Antibody Fv variants against a bacterial Smr domain-containing protein

The target is a bacterial Smr domain-containing protein: MNTFDPEEPIQIPIDGVLDLHTFSPKELPALLDDYIEACLQEGIRELRIIHGKGKGILRDRVRSLLSKHTSVESWSEAPLDAGGWGATLVRLRYTGVEGK

The starting Fv, numbered sequentially along each chain, is: VH: EVQLLESGGGLVQPGGSLRLSCAASGFTVSSYPMSWVRQAPGKGLEWVSSIGRSEYFIYYADSVKGRFTISRDNSKNTLYLQMNSLRAEDTAVYYCARDEGTSGRYPRAMAVWGQGTTVTVSS VL: QAVLTQPASLSASPGASASLTCTLRSGLSVGNFNIYWYQQKPGSPPQYLLRYYSDSDKQQGSGVPSRFSGSKDASANAGILLISGLQSEDEADYYCMIVHKLLGVFGGGTKLTVL

This is the structural model for those sequences.
Amino acid sequence: MNTFDPEEPIQIPIDGVLDLHTFSPKELPALLDDYIEACLQEGIRELRIIHGKGKGILRDRVRSLLSKHTSVESWSEAPLDAGGWGATLVRLRYTGVEGK
Amino acid sequence: EVQLLESGGGLVQPGGSLRLSCAASGFTVSSYPMSWVRQAPGKGLEWVSSIGRSEYFIYYADSVKGRFTISRDNSKNTLYLQMNSLRAEDTAVYYCARDEGTSGRYPRAMAVWGQGTTVTVSS
Amino acid sequence: QAVLTQPASLSASPGASASLTCTLRSGLSVGNFNIYWYQQKPGSPPQYLLRYYSDSDKQQGSGVPSRFSGSKDASANAGILLISGLQSEDEADYYCMIVHKLLGVFGGGTKLTVL
């Protein structure tokens, strides 16, 4: 259900799934940095980035940015039921956990 | 030298509006997450709003949501807080702040602060 | 119940140590949060001191002396700011902060008096 209010800024849910289809490519570095930071703050360590299947330009840019990001442990192509080559799965690095 | 300078505070009646400005120098405002924090007279700090490097990451305290709007104008290197439907409890010094956040994973590590601008909401 | 609770005041002698606590409400576990600390002197904006998540994941603010340090007391569900070797200029208000549900939340602050 879409509850868009044009007087309010668009809010991206921090649930581990980021759909890039509606964002311009030039917004991507800042968007991805902010999203990863928000996910880490919420304790979300496994992400799915949906970039689409097209000619692979957006996919390759996403993966290049992920490879350079210090908080990204690894990434891989999503399995078919999670988007296939139209999505990339991301594992974020742990920092130490106090206690156990 | 990195600096933040707030302006736009003043005396306003309940129900009125003000726009606060935060002029940044020594860095590009869109390169860092930024926040507004307020402090009522004799009281503690209250986080008000934050904006990410991307305009899609904007957050508000429940006390101001729907009434306040954070934004920035990259061509003027300035952060704004539009405050509508002002109430007496919005009376405070308003600070803008920039996150440490260059390579960090640490949102709201607000390492650079302005001197503040005073908003008074009174009949 | 407040999300973060700090004692309103604390006194300590020059040269001693002060341990400032920031207690999370029940339902939140201190082990899951970055604990941020800010100092504010009268008439001045706050200054960022440090962030503590764990001994291997922490950050000192720029120019903040090493006698300021962070830790956590899991049994008290609290973040701790330790100030060792207290100096008169450490007399200030100290605020802790967390990010909870993506929102910033400050504690009520502790006024530290050095006497």

All structures and effects on binding described here are computed predictions, not laboratory measurements.

(1) Heavy Pro33Ala replaces a CDR-H1 proline that only grazes target Glu37. Predicted binding moves in neither direction, and the starting design remains the parent, the best design so far. Alanine has no stable contact, while heavy Arg53 gains a salt bridge to target Asp33 and heavy Arg105 a hydrogen bond to target Thr70. The proline ring appears dispensable.

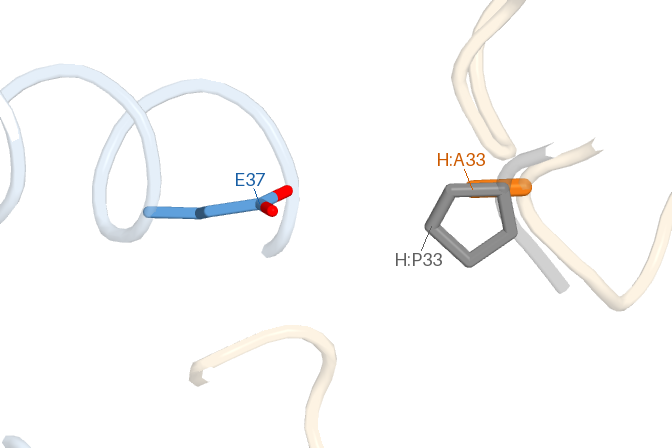
Heavy Pro33Ala beside target Glu37, with the old side chain gray, the new one orange and the target residue blue. The close-ups each come from a single predicted structure, whose polar contacts are dashed; the discussion ignores those that don't recur across predictions.

(2) Light Lys101His alters a CDR-L3 lysine in marginal contact with target Glu42. The expected effect on affinity is beneficial, and this mutant becomes the parent. Histidine meets Glu42 just as lightly, so the contacts do not explain the gain.

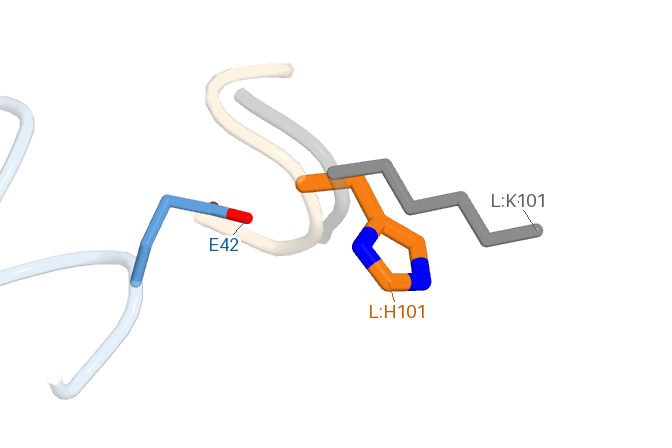
Light Lys101His beside target Glu42.

(3) Heavy Ser54Arg lengthens a CDR-H2 residue that rests on target Ala30 and forms a backbone hydrogen bond to target Asp34. Against the parent, modelled binding is judged far worse, and the swap is dropped. The mutant cannot be placed reliably on the target. A long, charged side chain may not fit so near the target helix.

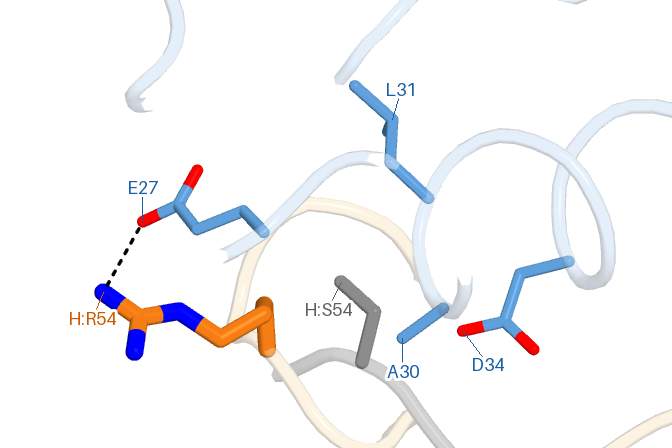
Heavy Ser54Arg with target Glu27, Ala30, Leu31 and Asp34.

(4) Heavy Phe57Ala removes a CDR-H2 ring lying against target Ile12, Leu31, Asp34 and Tyr35. Mutant versus parent, the prediction is far weaker binding, so phenylalanine stays. Alanine reaches only Asp34, and among other adjustments heavy Arg53 trades its salt bridge with target Glu37 for one with Asp33. A methyl group is probably too small to cover this largely hydrophobic patch.

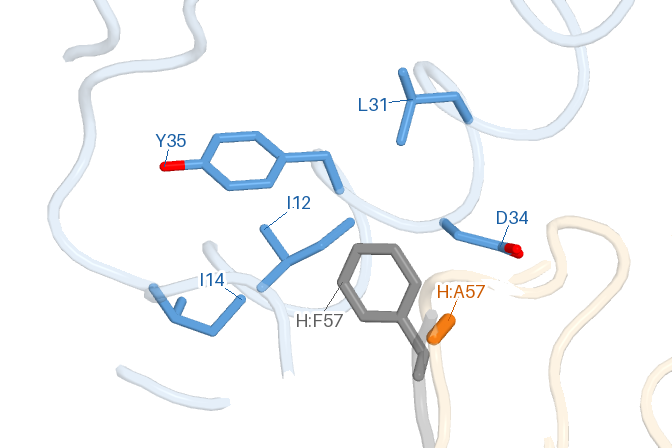
Heavy Phe57Ala with target Ile12, Leu31, Asp34 and Tyr35.

(5) Light Tyr36Gln changes a CDR-L1 tyrosine that brushes target Gln41. If this swap is made, predicted binding stays put, and the parent is kept. Glutamine finds no lasting partner, suggesting a peripheral position. Elsewhere, light Tyr53 gains a hydrogen bond to the target Val97 backbone, and heavy Arg53 stops packing against target Asp33.

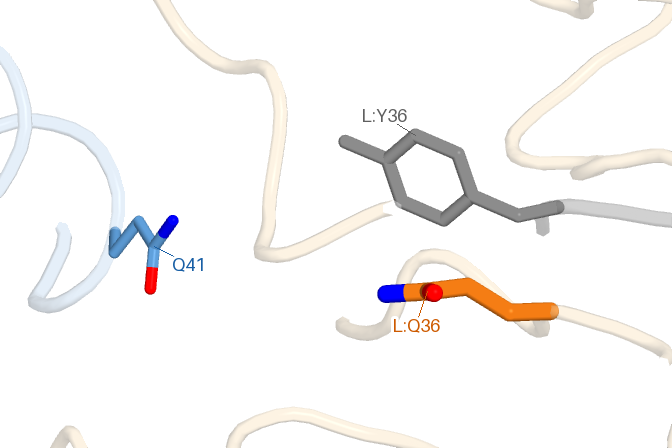
Light Tyr36Gln beside target Gln41.

(6) Heavy Phe57Arg puts a charge in place of the ring contacting target Ile12, Leu31, Asp34 and Tyr35. The predicted direction for binding is steeply downward, and the parent stands. No dependable model of the complex emerges. Despite the nearby aspartate, burying a guanidinium group among nonpolar side chains is likely to be costly.

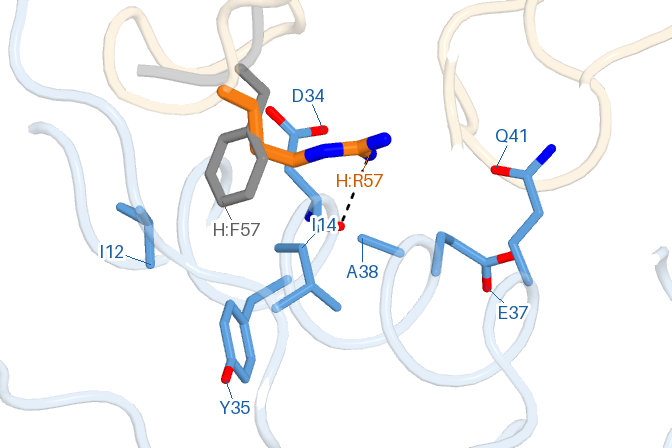
Heavy Phe57Arg with target Ile12, Ile14, Asp34 and Tyr35.

(7) Light Leu102Asn exchanges a CDR-L3 leucine touching target Ile14, Ala38 and Glu42 for a polar residue of similar size. The computed effect on affinity is favorable, and the swap is carried forward. Asparagine hydrogen-bonds to the target Ala38 backbone and sits against Ala38 and Gln41. The Fv also shifts: light His101 gains a hydrogen bond to target Glu42, heavy Phe57 reaches target Ala38, and heavy Arg53 pairs with target Asp33 instead of Asp34 and Glu37. The amide plausibly anchors the loop near the end of the helix, although the wider rearrangement may contribute.

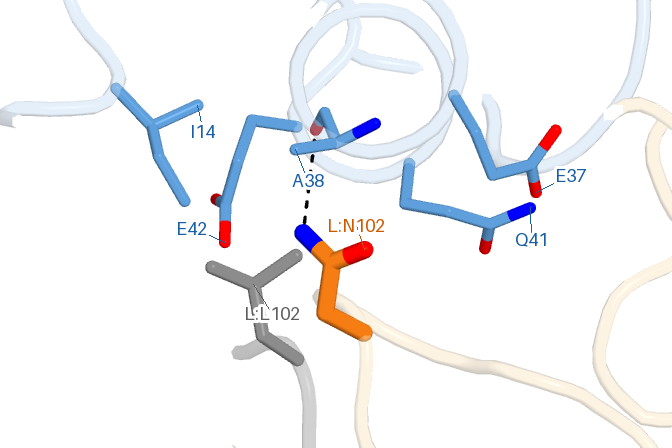
Light Leu102Asn with target Ile14, Ala38, Gln41 and Glu42.

(8) Light Phe33Tyr adds a hydroxyl to a CDR-L1 ring with no persistent target contact. Set against the parent, its modelled binding is judged equivalent, and it is not adopted. Tyrosine skims target Gly96, while light Tyr53 loses contact with target Thr95. The hydroxyl seems to find no useful partner.

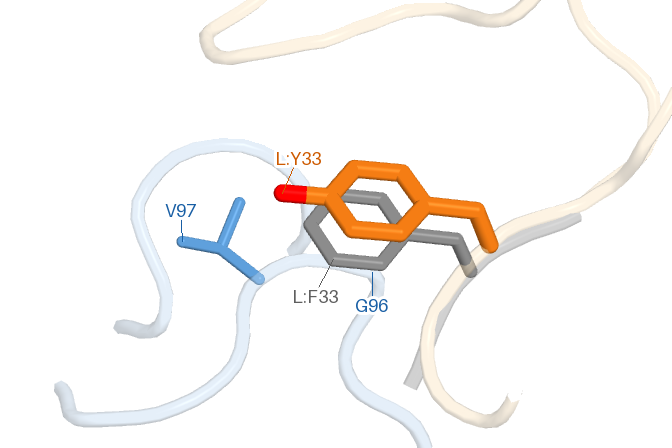
Light Phe33Tyr with target Gly96 and Val97.

(9) Light Phe33Val replaces the same unengaged ring with a small branched side chain. The comparison of mutant and parent predicts similar binding, so the parent is unchanged. Valine likewise holds no contact, though light Tyr53 now meets target Gly96. Aromatic character appears unnecessary here.

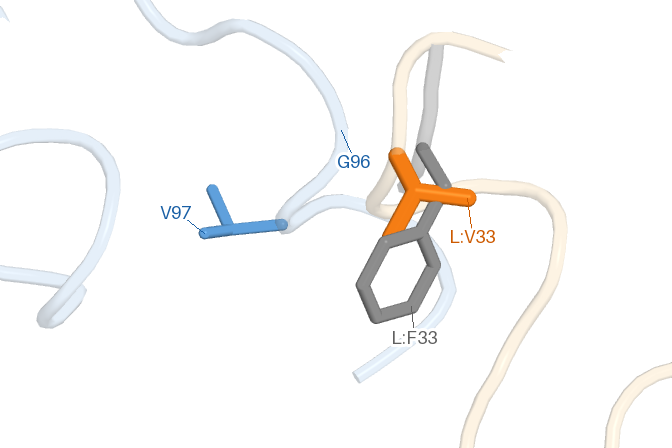
Light Phe33Val with target Gly96 and Val97.

(10) Light Val99His enlarges a CDR-L3 residue resting against target Gln41. With this swap made, expected binding holds level, and valine is retained. Histidine keeps the Gln41 contact, and light Phe33 gains one with target Glu98. Either side chain apparently serves beside the glutamine.

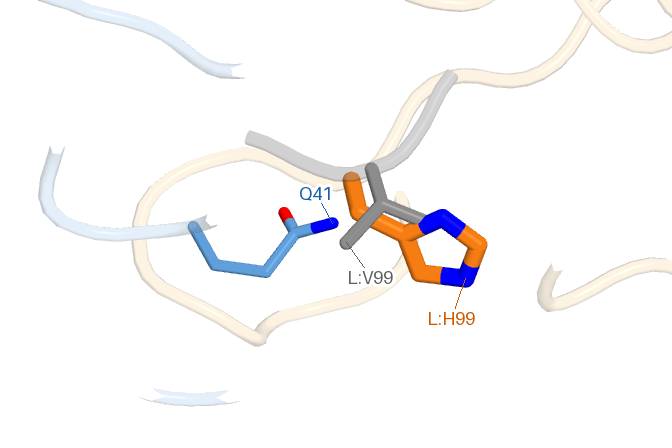
Light Val99His beside target Gln41.

(11) Heavy Tyr56Ile replaces a CDR-H2 tyrosine that lies against target Ile10, Ile12, Phe23 and Glu27 and hydrogen-bonds to the last. Predicted binding moves downward, and the swap is discarded. Isoleucine keeps only Ile12 and Phe23. The loss of reach and of the hydroxyl probably outweighs a new hydrogen bond between heavy Ser54 and target Asp34.

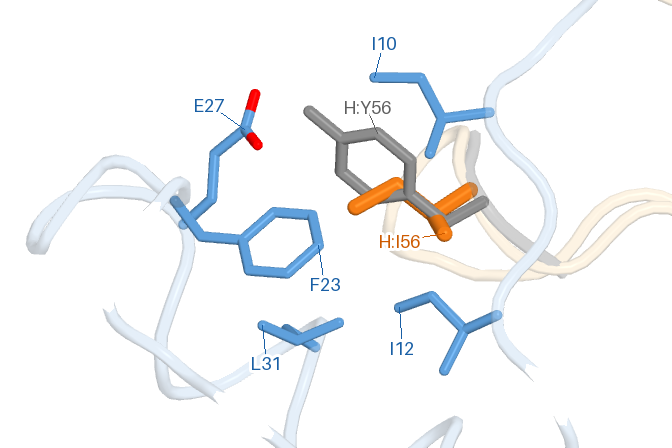
Heavy Tyr56Ile with target Ile10, Ile12, Phe23 and Glu27.

(12) Heavy Phe57Ile substitutes an aliphatic side chain for the ring, which now touches target Ile12, Leu31, Asp34, Tyr35 and Ala38. The predicted effect on affinity is beneficial, making this mutant the parent. Isoleucine retains Leu31, Asp34 and Tyr35, and the Fv repositions. Heavy Tyr56 gains a backbone-to-backbone hydrogen bond with target Ile12, heavy Ser54 meets target Leu31, and heavy Arg53 recovers its salt bridge to target Asp34, while light Tyr53 and Val99 lose contacts. A more compact hydrophobic residue may cover the patch while letting CDR-H2 settle closer.

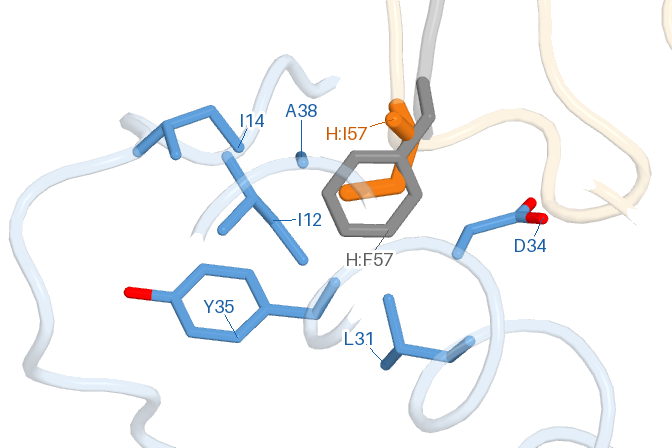
Heavy Phe57Ile with target Ile12, Leu31, Asp34, Tyr35 and Ala38.

(13) Light His101Lys restores the starting residue where histidine now packs against and hydrogen-bonds to target Glu42. Compared with the parent, computed binding is judged about equal, and histidine stays. Lysine only grazes target Gln41, Glu42 and Glu98. The hydrogen bond thus seems to add little, and the earlier advantage of histidine may depend on the surrounding sequence and pose.

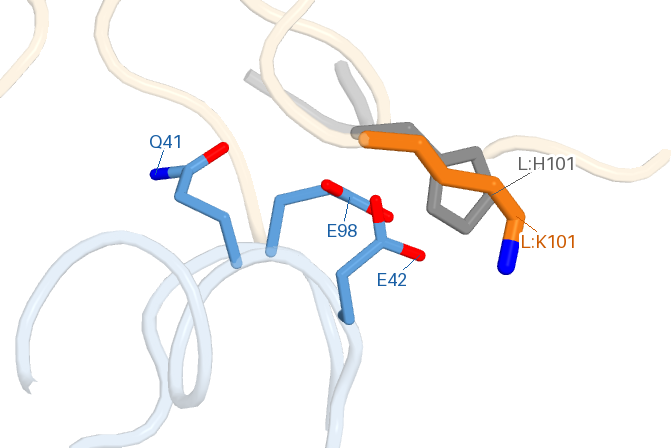
Light His101Lys with target Gln41, Glu42 and Glu98.

(14) Heavy Tyr106His alters a CDR-H3 residue lacking any consistent target contact. Mutant against parent, the prediction is a tie, and tyrosine is kept. Histidine is equally unengaged, which probably accounts for the tolerance. Light His100 loses a hydrogen bond to target Glu98 without evident cost.

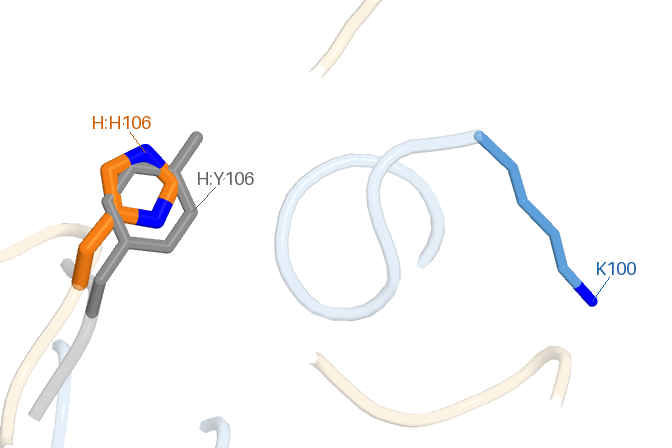
Heavy Tyr106His with target Lys100.

(15) Heavy Tyr56Val shortens the residue that contacts target Ile10, Ile12 and Phe23 and hydrogen-bonds to Glu27 and the Ile12 backbone. If this swap is made, predicted binding falls, so the parent remains. Valine preserves those packing partners and the backbone bond, but not the bond to Glu27. Among other changes, heavy Ser54 leaves target Ala30, and a like-charge approach between heavy Glu55 and target Glu27 is relieved. Since isoleucine also loses the Glu27 bond, the hydroxyl probably matters, although neither mutant separates it from the ring.

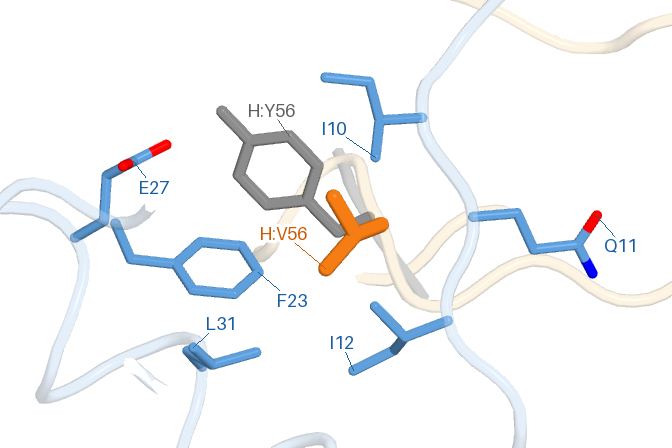
Heavy Tyr56Val with target Ile10, Ile12, Phe23 and Glu27.

(16) Heavy Ile57Tyr places a phenol where isoleucine lies against target Leu31, Asp34 and Tyr35. The direction of modelled binding is sharply downward, and isoleucine is retained. Tyrosine touches target Ile12, Ile14, Asp34, Tyr35 and Ala38 but loses Leu31. Despite some new contacts elsewhere, heavy Arg53 loses its salt bridge to target Asp34, heavy Ser54 its contact with target Leu31, and heavy Tyr56 its backbone bond to target Ile12. The bulkier, more polar side chain probably unseats the loop.

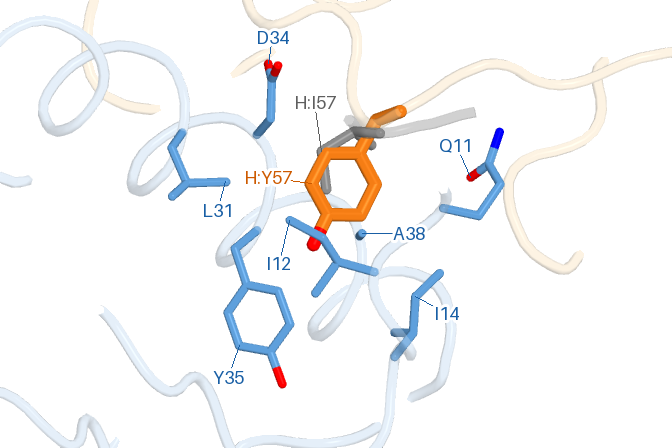
Heavy Ile57Tyr with target Ile12, Ile14, Leu31, Asp34, Tyr35 and Ala38.

The best design of the series carries heavy Phe57Ile and light Lys101His/Leu102Asn. Its interface is modelled with confidence, and it is predicted to bind far better than the start. Its sequence is: VH: EVQLLESGGGLVQPGGSLRLSCAASGFTVSSYPMSWVRQAPGKGLEWVSSIGRSEYIIYYADSVKGRFTISRDNSKNTLYLQMNSLRAEDTAVYYCARDEGTSGRYPRAMAVWGQGTTVTVSS VL: QAVLTQPASLSASPGASASLTCTLRSGLSVGNFNIYWYQQKPGSPPQYLLRYYSDSDKQQGSGVPSRFSGSKDASANAGILLISGLQSEDEADYYCMIVHHNLGVFGGGTKLTVL

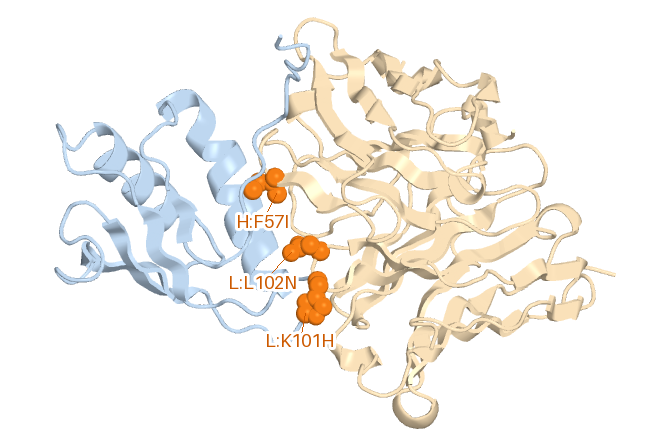
The whole final complex, with the target pale blue, the binder pale orange and side chains differing from the start as orange spheres.

The predictions favor an interface carried chiefly by CDR-H2. Heavy position 57 is best served by a compact hydrophobic side chain against target Leu31 and Tyr35: isoleucine outranks phenylalanine, while alanine, arginine and tyrosine are strongly disfavored. Heavy position 56 prefers tyrosine, which spans target Ile10, Ile12 and Phe23 and reaches Glu27. Heavy position 54 favors a small serine over arginine beside the helix. Heavy Arg53 pairs with target Asp33 and Asp34, though it is never varied.

In CDR-L3, the predictions favor asparagine at light position 102, where it hydrogen-bonds to the target Ala38 backbone and, in the final model, to Glu42. Light position 101 accepts histidine or lysine in the final design, and the swaps tried at heavy 33 and 106 and light 33, 36 and 99 make little difference. The changes to avoid, on these predictions, are a large charged residue at heavy 54, a shorter aliphatic one at heavy 56, and a tiny, charged or bulky polar one at heavy 57.